Student: A phenylalanine is the lone aromatic residue in a site crowded with acidic side chains. It belongs to our target, a ChsH2 C-terminal OB-fold domain-containing protein from Thermodesulfobacteriota.

The target sequence is: MAEISDKDEVLFPELFNVDKEGRVRLVAGYSKESNNWTFPKYLADPVSFSDEVEERLLSPTGELHSFTVVRRSMPEFPVPYALALVDFPEGVRVMAQVETNDPEGLKIGQRMGVTVGTVKKSKDGKDVKSYKFVPVNN

The starting nanobody is: DVQLQASGGGSVQAGGSLRLSCVASQNVSGFLSIGWYRQVPGSQRERVALILGSYKSYAGSVEGRFTISRDNAKNSIYLQMNNLKPEDSAVYYCRALEDGAYWGQGTQVTVSS

Predicted complex (target, then binder):
Amino acid sequence: MAEISDKDEVLFPELFNVDKEGRVRLVAGYSKESNNWTFPKYLADPVSFSDEVEERLLSPTGELHSFTVVRRSMPEFPVPYALALVDFPEGVRVMAQVETNDPEGLKIGQRMGVTVGTVKKSKDGKDVKSYKFVPVNN
Amino acid sequence: DVQLQASGGGSVQAGGSLRLSCVASQNVSGFLSIGWYRQVPGSQRERVALILGSYKSYAGSVEGRFTISRDNAKNSIYLQMNNLKPEDSAVYYCRALEDGAYWGQGTQVTVSS
Repeated sequence: MAEISDKDEVLFPELFNVDKEGRVRLVAGYSKESNNWTFPKYLADPVSFSDEVEERLLSPTGELHSFTVVRRSMPEFPVPYALALVDFPEGVRVMAQVETNDPEGLKIGQRMGVTVGTVKKSKDGKDVKSYKFVPVNN
Repeated sequence: DVQLQASGGGSVQAGGSLRLSCVASQNVSGFLSIGWYRQVPGSQRERVALILGSYKSYAGSVEGRFTISRDNAKNSIYLQMNNLKPEDSAVYYCRALEDGAYWGQGTQVTVSS
């Protein structure tokens, strides 16, 4: 169950939502004119060129397209971690870290949900949280 | 369907204060992501302040001057704006997110130098 407190530092808080049960969903752009989705929301729909793009929640799960295990990064990003591309049913591909104790055990095609977790450290050494993917069993 | 009614805008001299209010047609405690945005004609809306659960986030240009809050008993969200600058002049919109975004109709804030 994902939870964000007033003590947390949060990256991209406009790009995800946490409901009262702690379920996390990504916030995407949607154009009614083209039926096209983007993540994040663009200023205008790249298909119809309409600037009538509204915010909507993506499906709660997607399919793991690809991942890599990052073993070298800037100091604020403790290594190792898995960085994944996930395809959502709406036709958008989103990149995020994966919340897992076994980054090497991820399998292409598996179902991935969304959660909140630490993505980096601040300069003061505090956790910075944002959306992450998490394997879904069922 | 959620309806949001924004109010509290007006004209004020630089250095002054205003408090914006937004009343929801439904219990705002069910919305974990609520916020205030602003728009200057010819530009896109920009985020001013956001509540996500208990977390509050502010645009850098307003940090330390603006405070977002909510009162679940009154189904309301607020933006206290202190030490206002001419650059803060805009139409301010409240926003609540559930299965999609719901917007208020906006309230004009004008800050004269």

Numbering runs sequentially along each chain, without an antibody scheme. How should I read the results?

Tutor: Every structure and outcome here is a model's prediction, plausible but unverified by measurement. Each mutant of the nanobody is compared with the incumbent, the best design so far.

Student: What does Leu32Ile/Leu97Asn do? Leu32 in CDR1 rests on the target's Val18, Asp19 and Lys20, and Leu97 in CDR3 on its Asn17, Val27 and Leu57.

Tutor: It comes out behind in the prediction, with no reliable placement on the target. A polar asparagine may suit Val27 and Leu57 poorly, but the isoleucine could also be responsible.

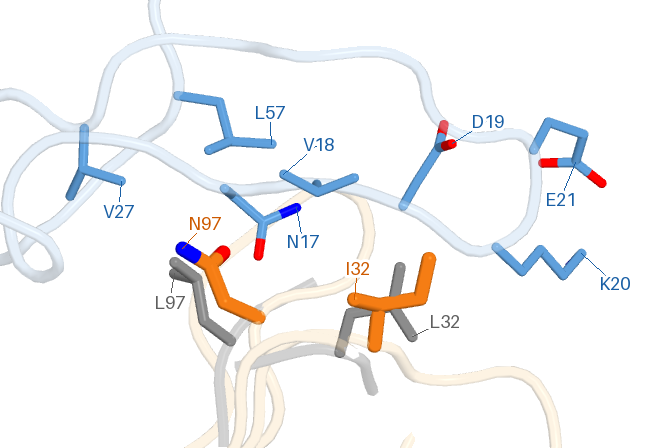
Leu32Ile/Leu97Asn near target Asn17, Val18, Lys20 and Val27, with old side chains gray, new ones orange and target residues blue. These views use one predicted model apiece and draw its polar contacts as dashes; the text counts only contacts that most of the models share.

Student: And Leu52Phe? This CDR2 leucine lies against the target's Ile4, Pro13 and that phenylalanine, Phe16.

Tutor: Predicted binding is weaker, and the pose is uncertain. The patch is hydrophobic, but a rigid ring may not fit where leucine does.

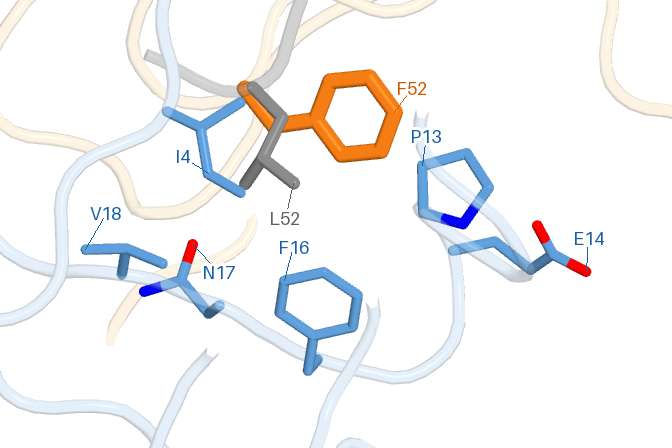
Leu52Phe laid onto the earlier pose, near target Ile4, Pro13 and Phe16.

Student: How about Leu97Phe, replacing the leucine on the target's Asn17, Val27 and Leu57?

Tutor: The modelled interface deteriorates, and no trustworthy pose emerges. Since phenylalanine is also hydrophobic, I suspect its size or shape.

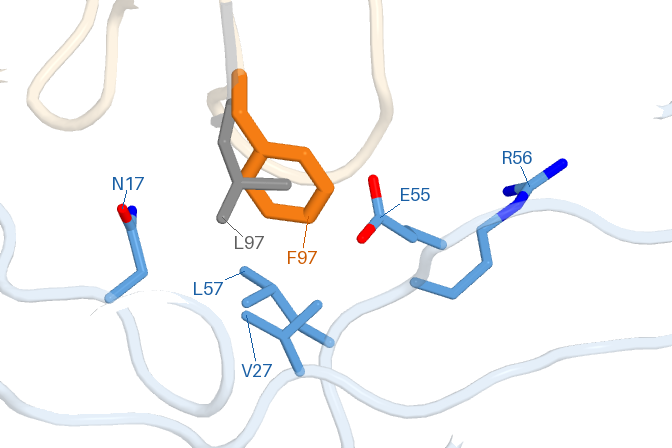
Leu97Phe with target Asn17, Val27 and Leu57.

Student: Tyr55 in CDR2 covers the target's Ile4, Val10 and Pro13. What happens with Tyr55Ile?

Tutor: That is predicted to diminish binding. The model cannot place the mutant with confidence, but isoleucine may be too compact to span what the ring covers.

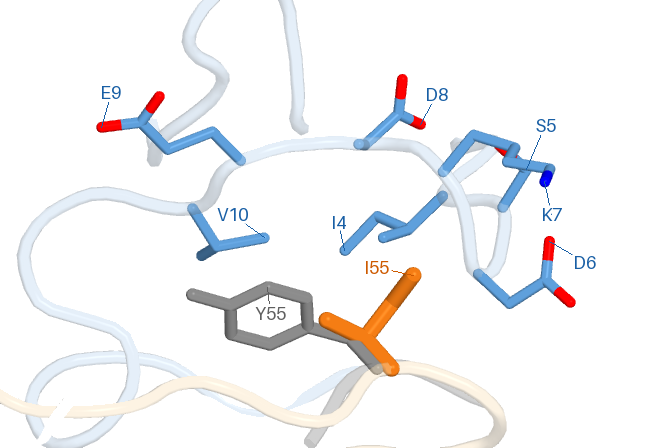
Tyr55Ile with target Ile4, Asp8 and Val10.

Student: What of Tyr55Ala, at the same contact with the target's Ile4, Val10 and Pro13?

Tutor: It comes out behind in the prediction, also without a settled pose. Both replacements remove the ring, which suggests that its broad surface matters.

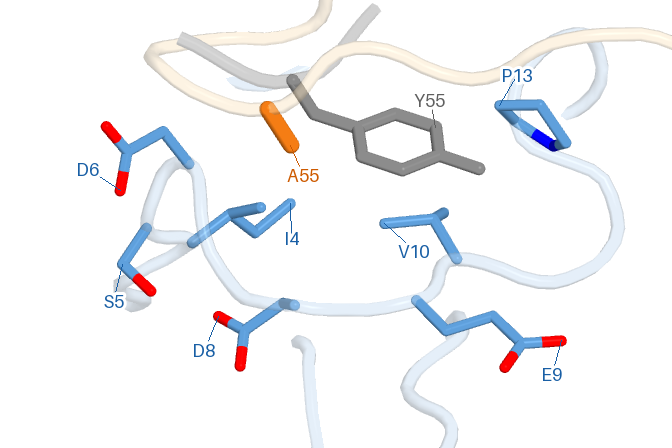
Tyr55Ala with target Ile4, Val10 and Pro13.

Student: Consider Leu52Phe/Leu97Phe, changing both the leucine by the target's Phe16 and the one by its Val27.

Tutor: Predicted binding is weaker, and the placement is doubtful. Neither ring appears to compensate for the other.

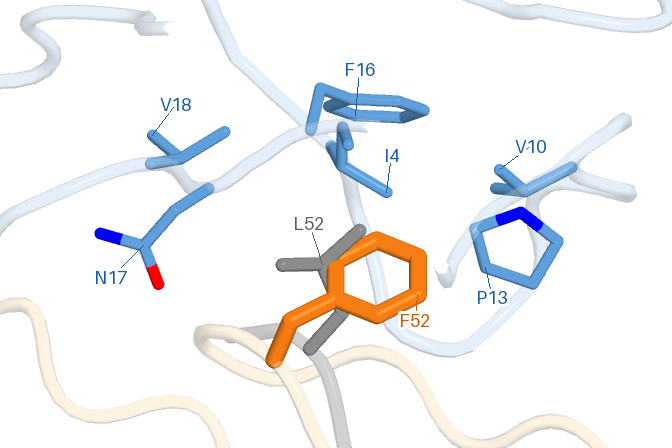
Leu52Phe in the double mutant, with target Ile4, Pro13 and Phe16.

Student: And Leu52Val/Ser54Lys? Leu52 meets the target's Ile4, Pro13 and Phe16, while Ser54 sits against its Ser5 and Asp6.

Tutor: The modelled interface deteriorates. Lysine could in principle pair with Asp6, but there is no dependable pose to show it. Valine may fall short of the patch, though I cannot separate the two effects.

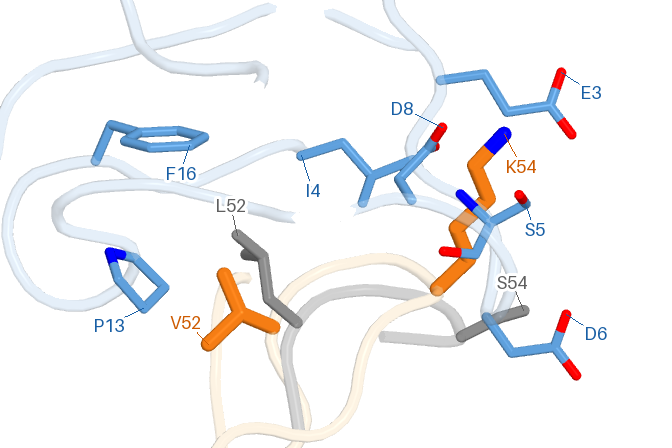
Leu52Val/Ser54Lys laid onto the earlier pose, near target Ile4, Asp6, Pro13 and Phe16.

Student: What about Ser54Gly/Leu97Pro? The serine touches the target's Ser5 and Asp6, the leucine its Asn17, Val27 and Leu57.

Tutor: The prediction is about level, so the starting design remains the incumbent. With the pose unresolved, contacts cannot explain the tie, but leucine at 97 does not seem indispensable at this stage.

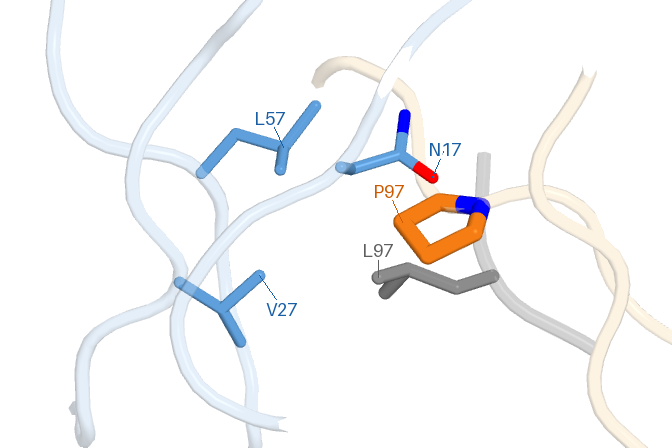
Leu97Pro with target Asn17, Val27 and Leu57.

Student: How does Leu32Trp/Asp99Glu fare? Leu32 lies on the target's Val18, Asp19 and Lys20, and Asp99 in CDR3 only grazes its Leu57.

Tutor: It comes out far ahead in the prediction and becomes the incumbent. Trp32 lies across the target's Ile4, Phe16, Asn17 and Val18. Glu99 forms a salt bridge with the target's Arg25 and a backbone-to-backbone hydrogen bond with its Leu57, while the binder's Glu98 now pairs with target Lys20. In exchange, the binder's Leu52 leaves Ile4 and Phe16, and its Tyr55 leaves Pro13. The large ring probably buries more hydrophobic surface, and glutamate reaches further than aspartate, but neither can be credited alone.

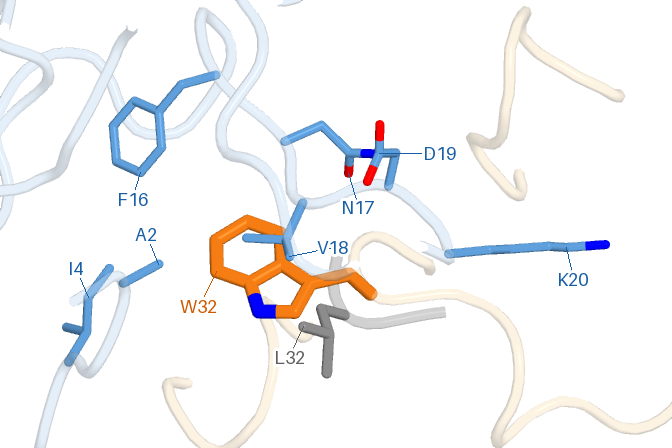
Leu32Trp with target Ile4, Phe16, Asn17 and Val18.

Student: From there, what does Trp32Leu/Ser57Asn do? Trp32 has the contacts you just described, and the binder's Ser57 touches the target's Pro13.

Tutor: Predicted binding is much weaker, and the model loses confidence in the pose. That fits a need for a ring at 32, although Asn57 may contribute to the loss.

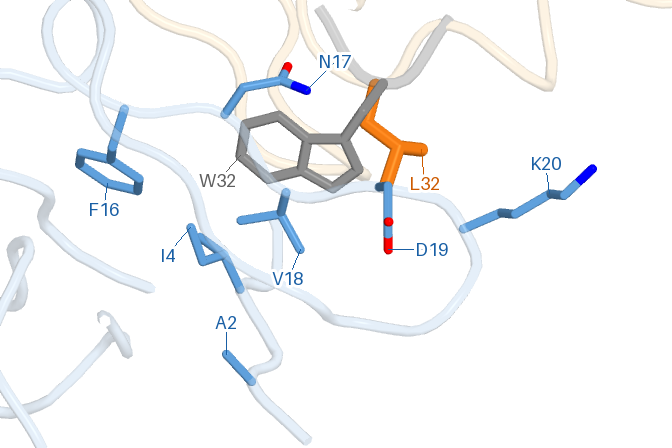
Trp32Leu with target Ile4, Phe16, Asn17 and Val18.

Student: Arg95 in CDR3 makes a salt bridge with the target's Glu55. What about Arg95Lys?

Tutor: The modelled interface improves, and this mutant takes over as incumbent. Lys95 keeps the bridge, and the binder's framework residues Tyr37 and Arg47 now meet the target's Glu14, Tyr37 through a hydrogen bond. Perhaps the slimmer lysine lets that face settle closer.

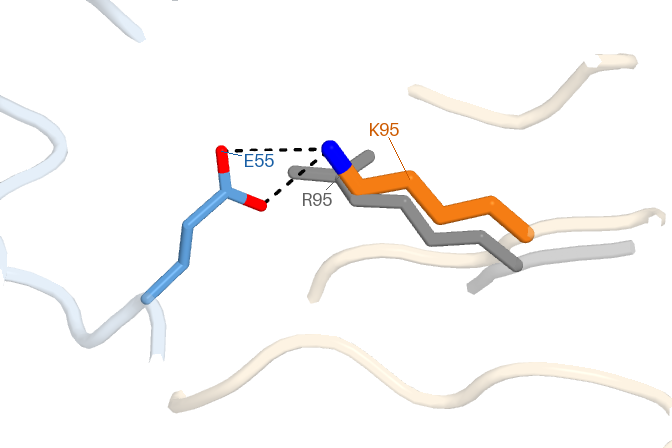
Arg95Lys with target Glu55.

Student: And Leu97Arg? The leucine now rests on the target's Asn17 and Val27.

Tutor: It falls far behind in the prediction. Arg97 still touches Val27 and gains a salt bridge with the target's Glu55, and the binder's Leu50 meets target Glu14. However, the binder's Glu98 loses Lys20, and its Glu99 loses the backbone bond to Leu57. Accommodating the long, charged side chain seems to disturb the loop, at a cost the new bridge cannot repay.

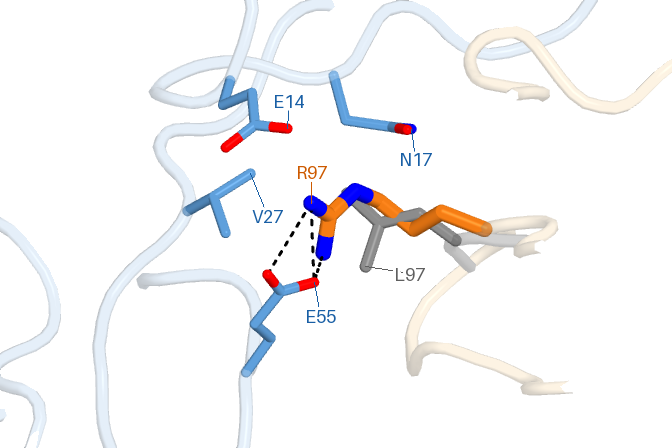
Leu97Arg with target Glu14, Asn17, Val27 and Glu55.

Student: Gly100 in CDR3 just brushes the target's Glu55 and Arg56. What does Gly100Ser change?

Tutor: Predicted binding is essentially unchanged, and the incumbent stays. Serine is just as peripheral, though the binder's Leu50 picks up the target's Pro13. There seems to be room for a small side chain, with little for it to do.

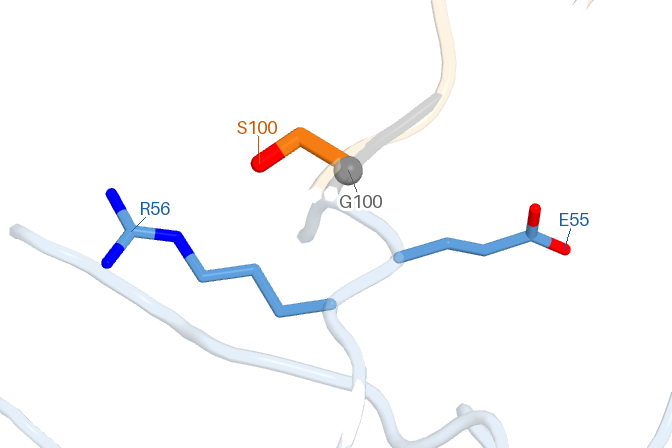
Gly100Ser with target Glu55 and Arg56.

Student: What about Lys95Asp/Gly100Ser? The lysine pairs with the target's Glu55, and the glycine skims Glu55 and Arg56.

Tutor: The modelled interface deteriorates sharply. Neither new residue holds a steady contact, and the binder shifts. Its Trp32 slides off the target's Ile4, Phe16 and Asn17 onto Asp19 and Lys20, while its Phe31 meets Ile4. Because Gly100Ser alone is neutral, the likely cause is Asp95, which swaps attraction to Glu55 for repulsion.

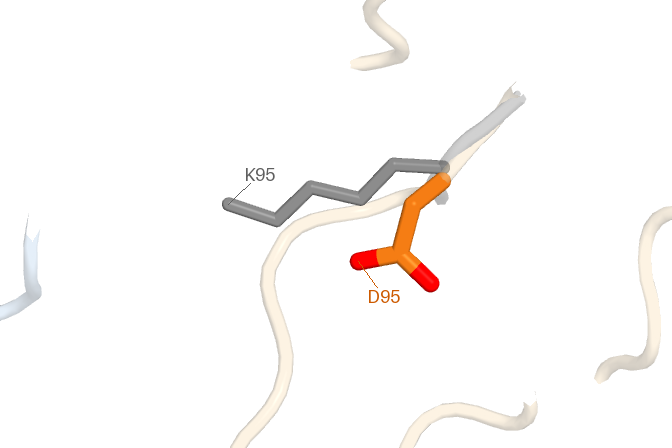
Lys95Asp, with the old binder laid onto the new pose and no target residue close enough to draw.

Student: And Trp32Tyr/Ser33Phe? Trp32 covers the target's Ile4, Phe16, Asn17 and Val18, while Ser33 now has only a glancing contact with Asn17.

Tutor: The pair is predicted to boost binding, making it the incumbent. Tyr32 lies on the target's Met1, Asn17 and Val18, and Phe33 on its Glu14. The binder's Leu50 gains target Pro13, and its Glu98 gains a backbone hydrogen bond to Asn17. Neighbouring rings may cover this surface better than one large ring, but their separate contributions are unknown.

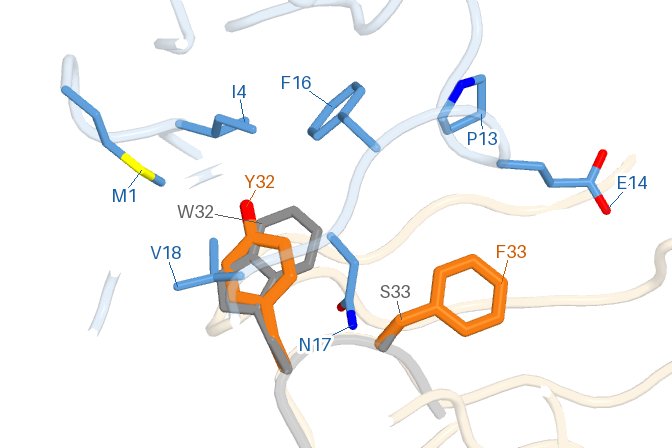
Trp32Tyr/Ser33Phe with target Met1, Glu14, Asn17 and Val18.

Student: What happens with Leu50Val, at that CDR2 contact with the target's Pro13?

Tutor: Predicted binding is far weaker. Val50 misses Pro13 and scarcely reaches the target's Glu14. The binder's Leu97 and Glu98 both lose their backbone hydrogen bonds to Asn17. Its Tyr55 gains target Asp8 and its Glu99 moves away from the like-charged Asp19, but these do not compensate. Leucine's reach may help seat the binder so that CDR3 lines up.

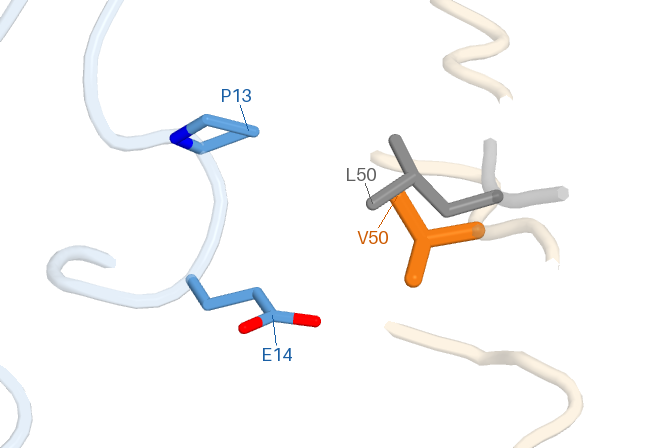
Leu50Val with target Pro13 and Glu14.

Student: How about Leu97Pro/Glu98Gln? Both residues make backbone hydrogen bonds to the target's Asn17. Leu97 also lies on Asn17 and Val27, and Glu98 forms a salt bridge with Lys20.

Tutor: It comes out well behind in the prediction, with no convincing pose. Proline restricts the backbone and lacks an amide hydrogen, while glutamine removes the charge facing Lys20. Leu97Pro appears in the earlier tie, so either the context now differs or Glu98Gln accounts for much of the loss.

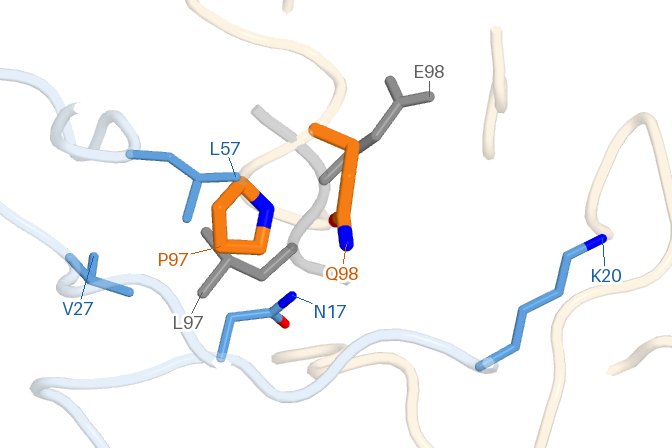
Leu97Pro/Glu98Gln with target Asn17, Lys20 and Val27.

Student: Which design is best overall?

Tutor: The incumbent, which carries Leu32Tyr/Ser33Phe/Arg95Lys/Asp99Glu relative to the start. It comes out far ahead of the starting design in the prediction, with a confidently modelled interface.

Its sequence is: DVQLQASGGGSVQAGGSLRLSCVASQNVSGFYFIGWYRQVPGSQRERVALILGSYKSYAGSVEGRFTISRDNAKNSIYLQMNNLKPEDSAVYYCKALEEGAYWGQGTQVTVSS

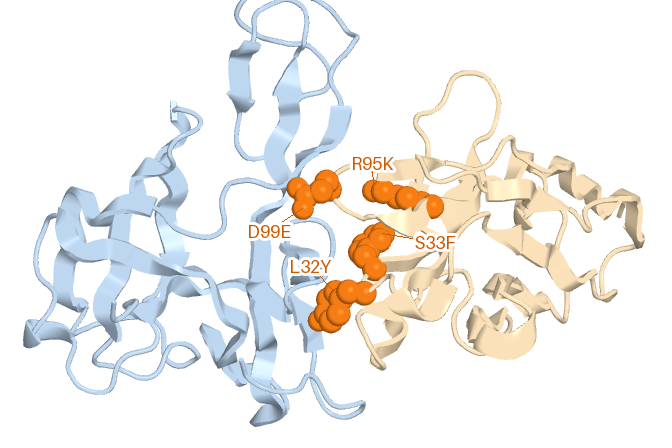
The final complex, with the target pale blue, the binder pale orange and side chains that differ from the start as orange spheres.

Student: So what does this target want from a binder?

Tutor: The predictions favor hydrophobic cover beside well-placed charges. In CDR1, that means aromatic residues at 32 and 33, over the target's Met1, Asn17, Val18 and Glu14. In CDR2, they favor leucines at 50 and 52 against the target's Pro13, with Leu52 also on Phe16, and tyrosine at 55 over its Ile4 and Val10. The framework's Tyr37 and Arg47 supply polar partners for target Glu14.

In CDR3, they favor a positive charge at 95 for the target's Glu55, with lysine ahead of arginine. Leucine at 97 suits the target's Asn17 and Val27, and glutamates at 98 and 99 meet its Lys20 and Arg25, although Glu99 also sits near the like-charged Asp19. Position 100 accepts glycine or serine.

They disfavor an acid at 95, phenylalanine at 52 or 97, arginine at 97, valine at 50 and loss of the ring at 55. They also warn against changes that disturb CDR3's backbone hydrogen bonds to the target's Asn17 and Leu57, even when a new salt bridge comes in return.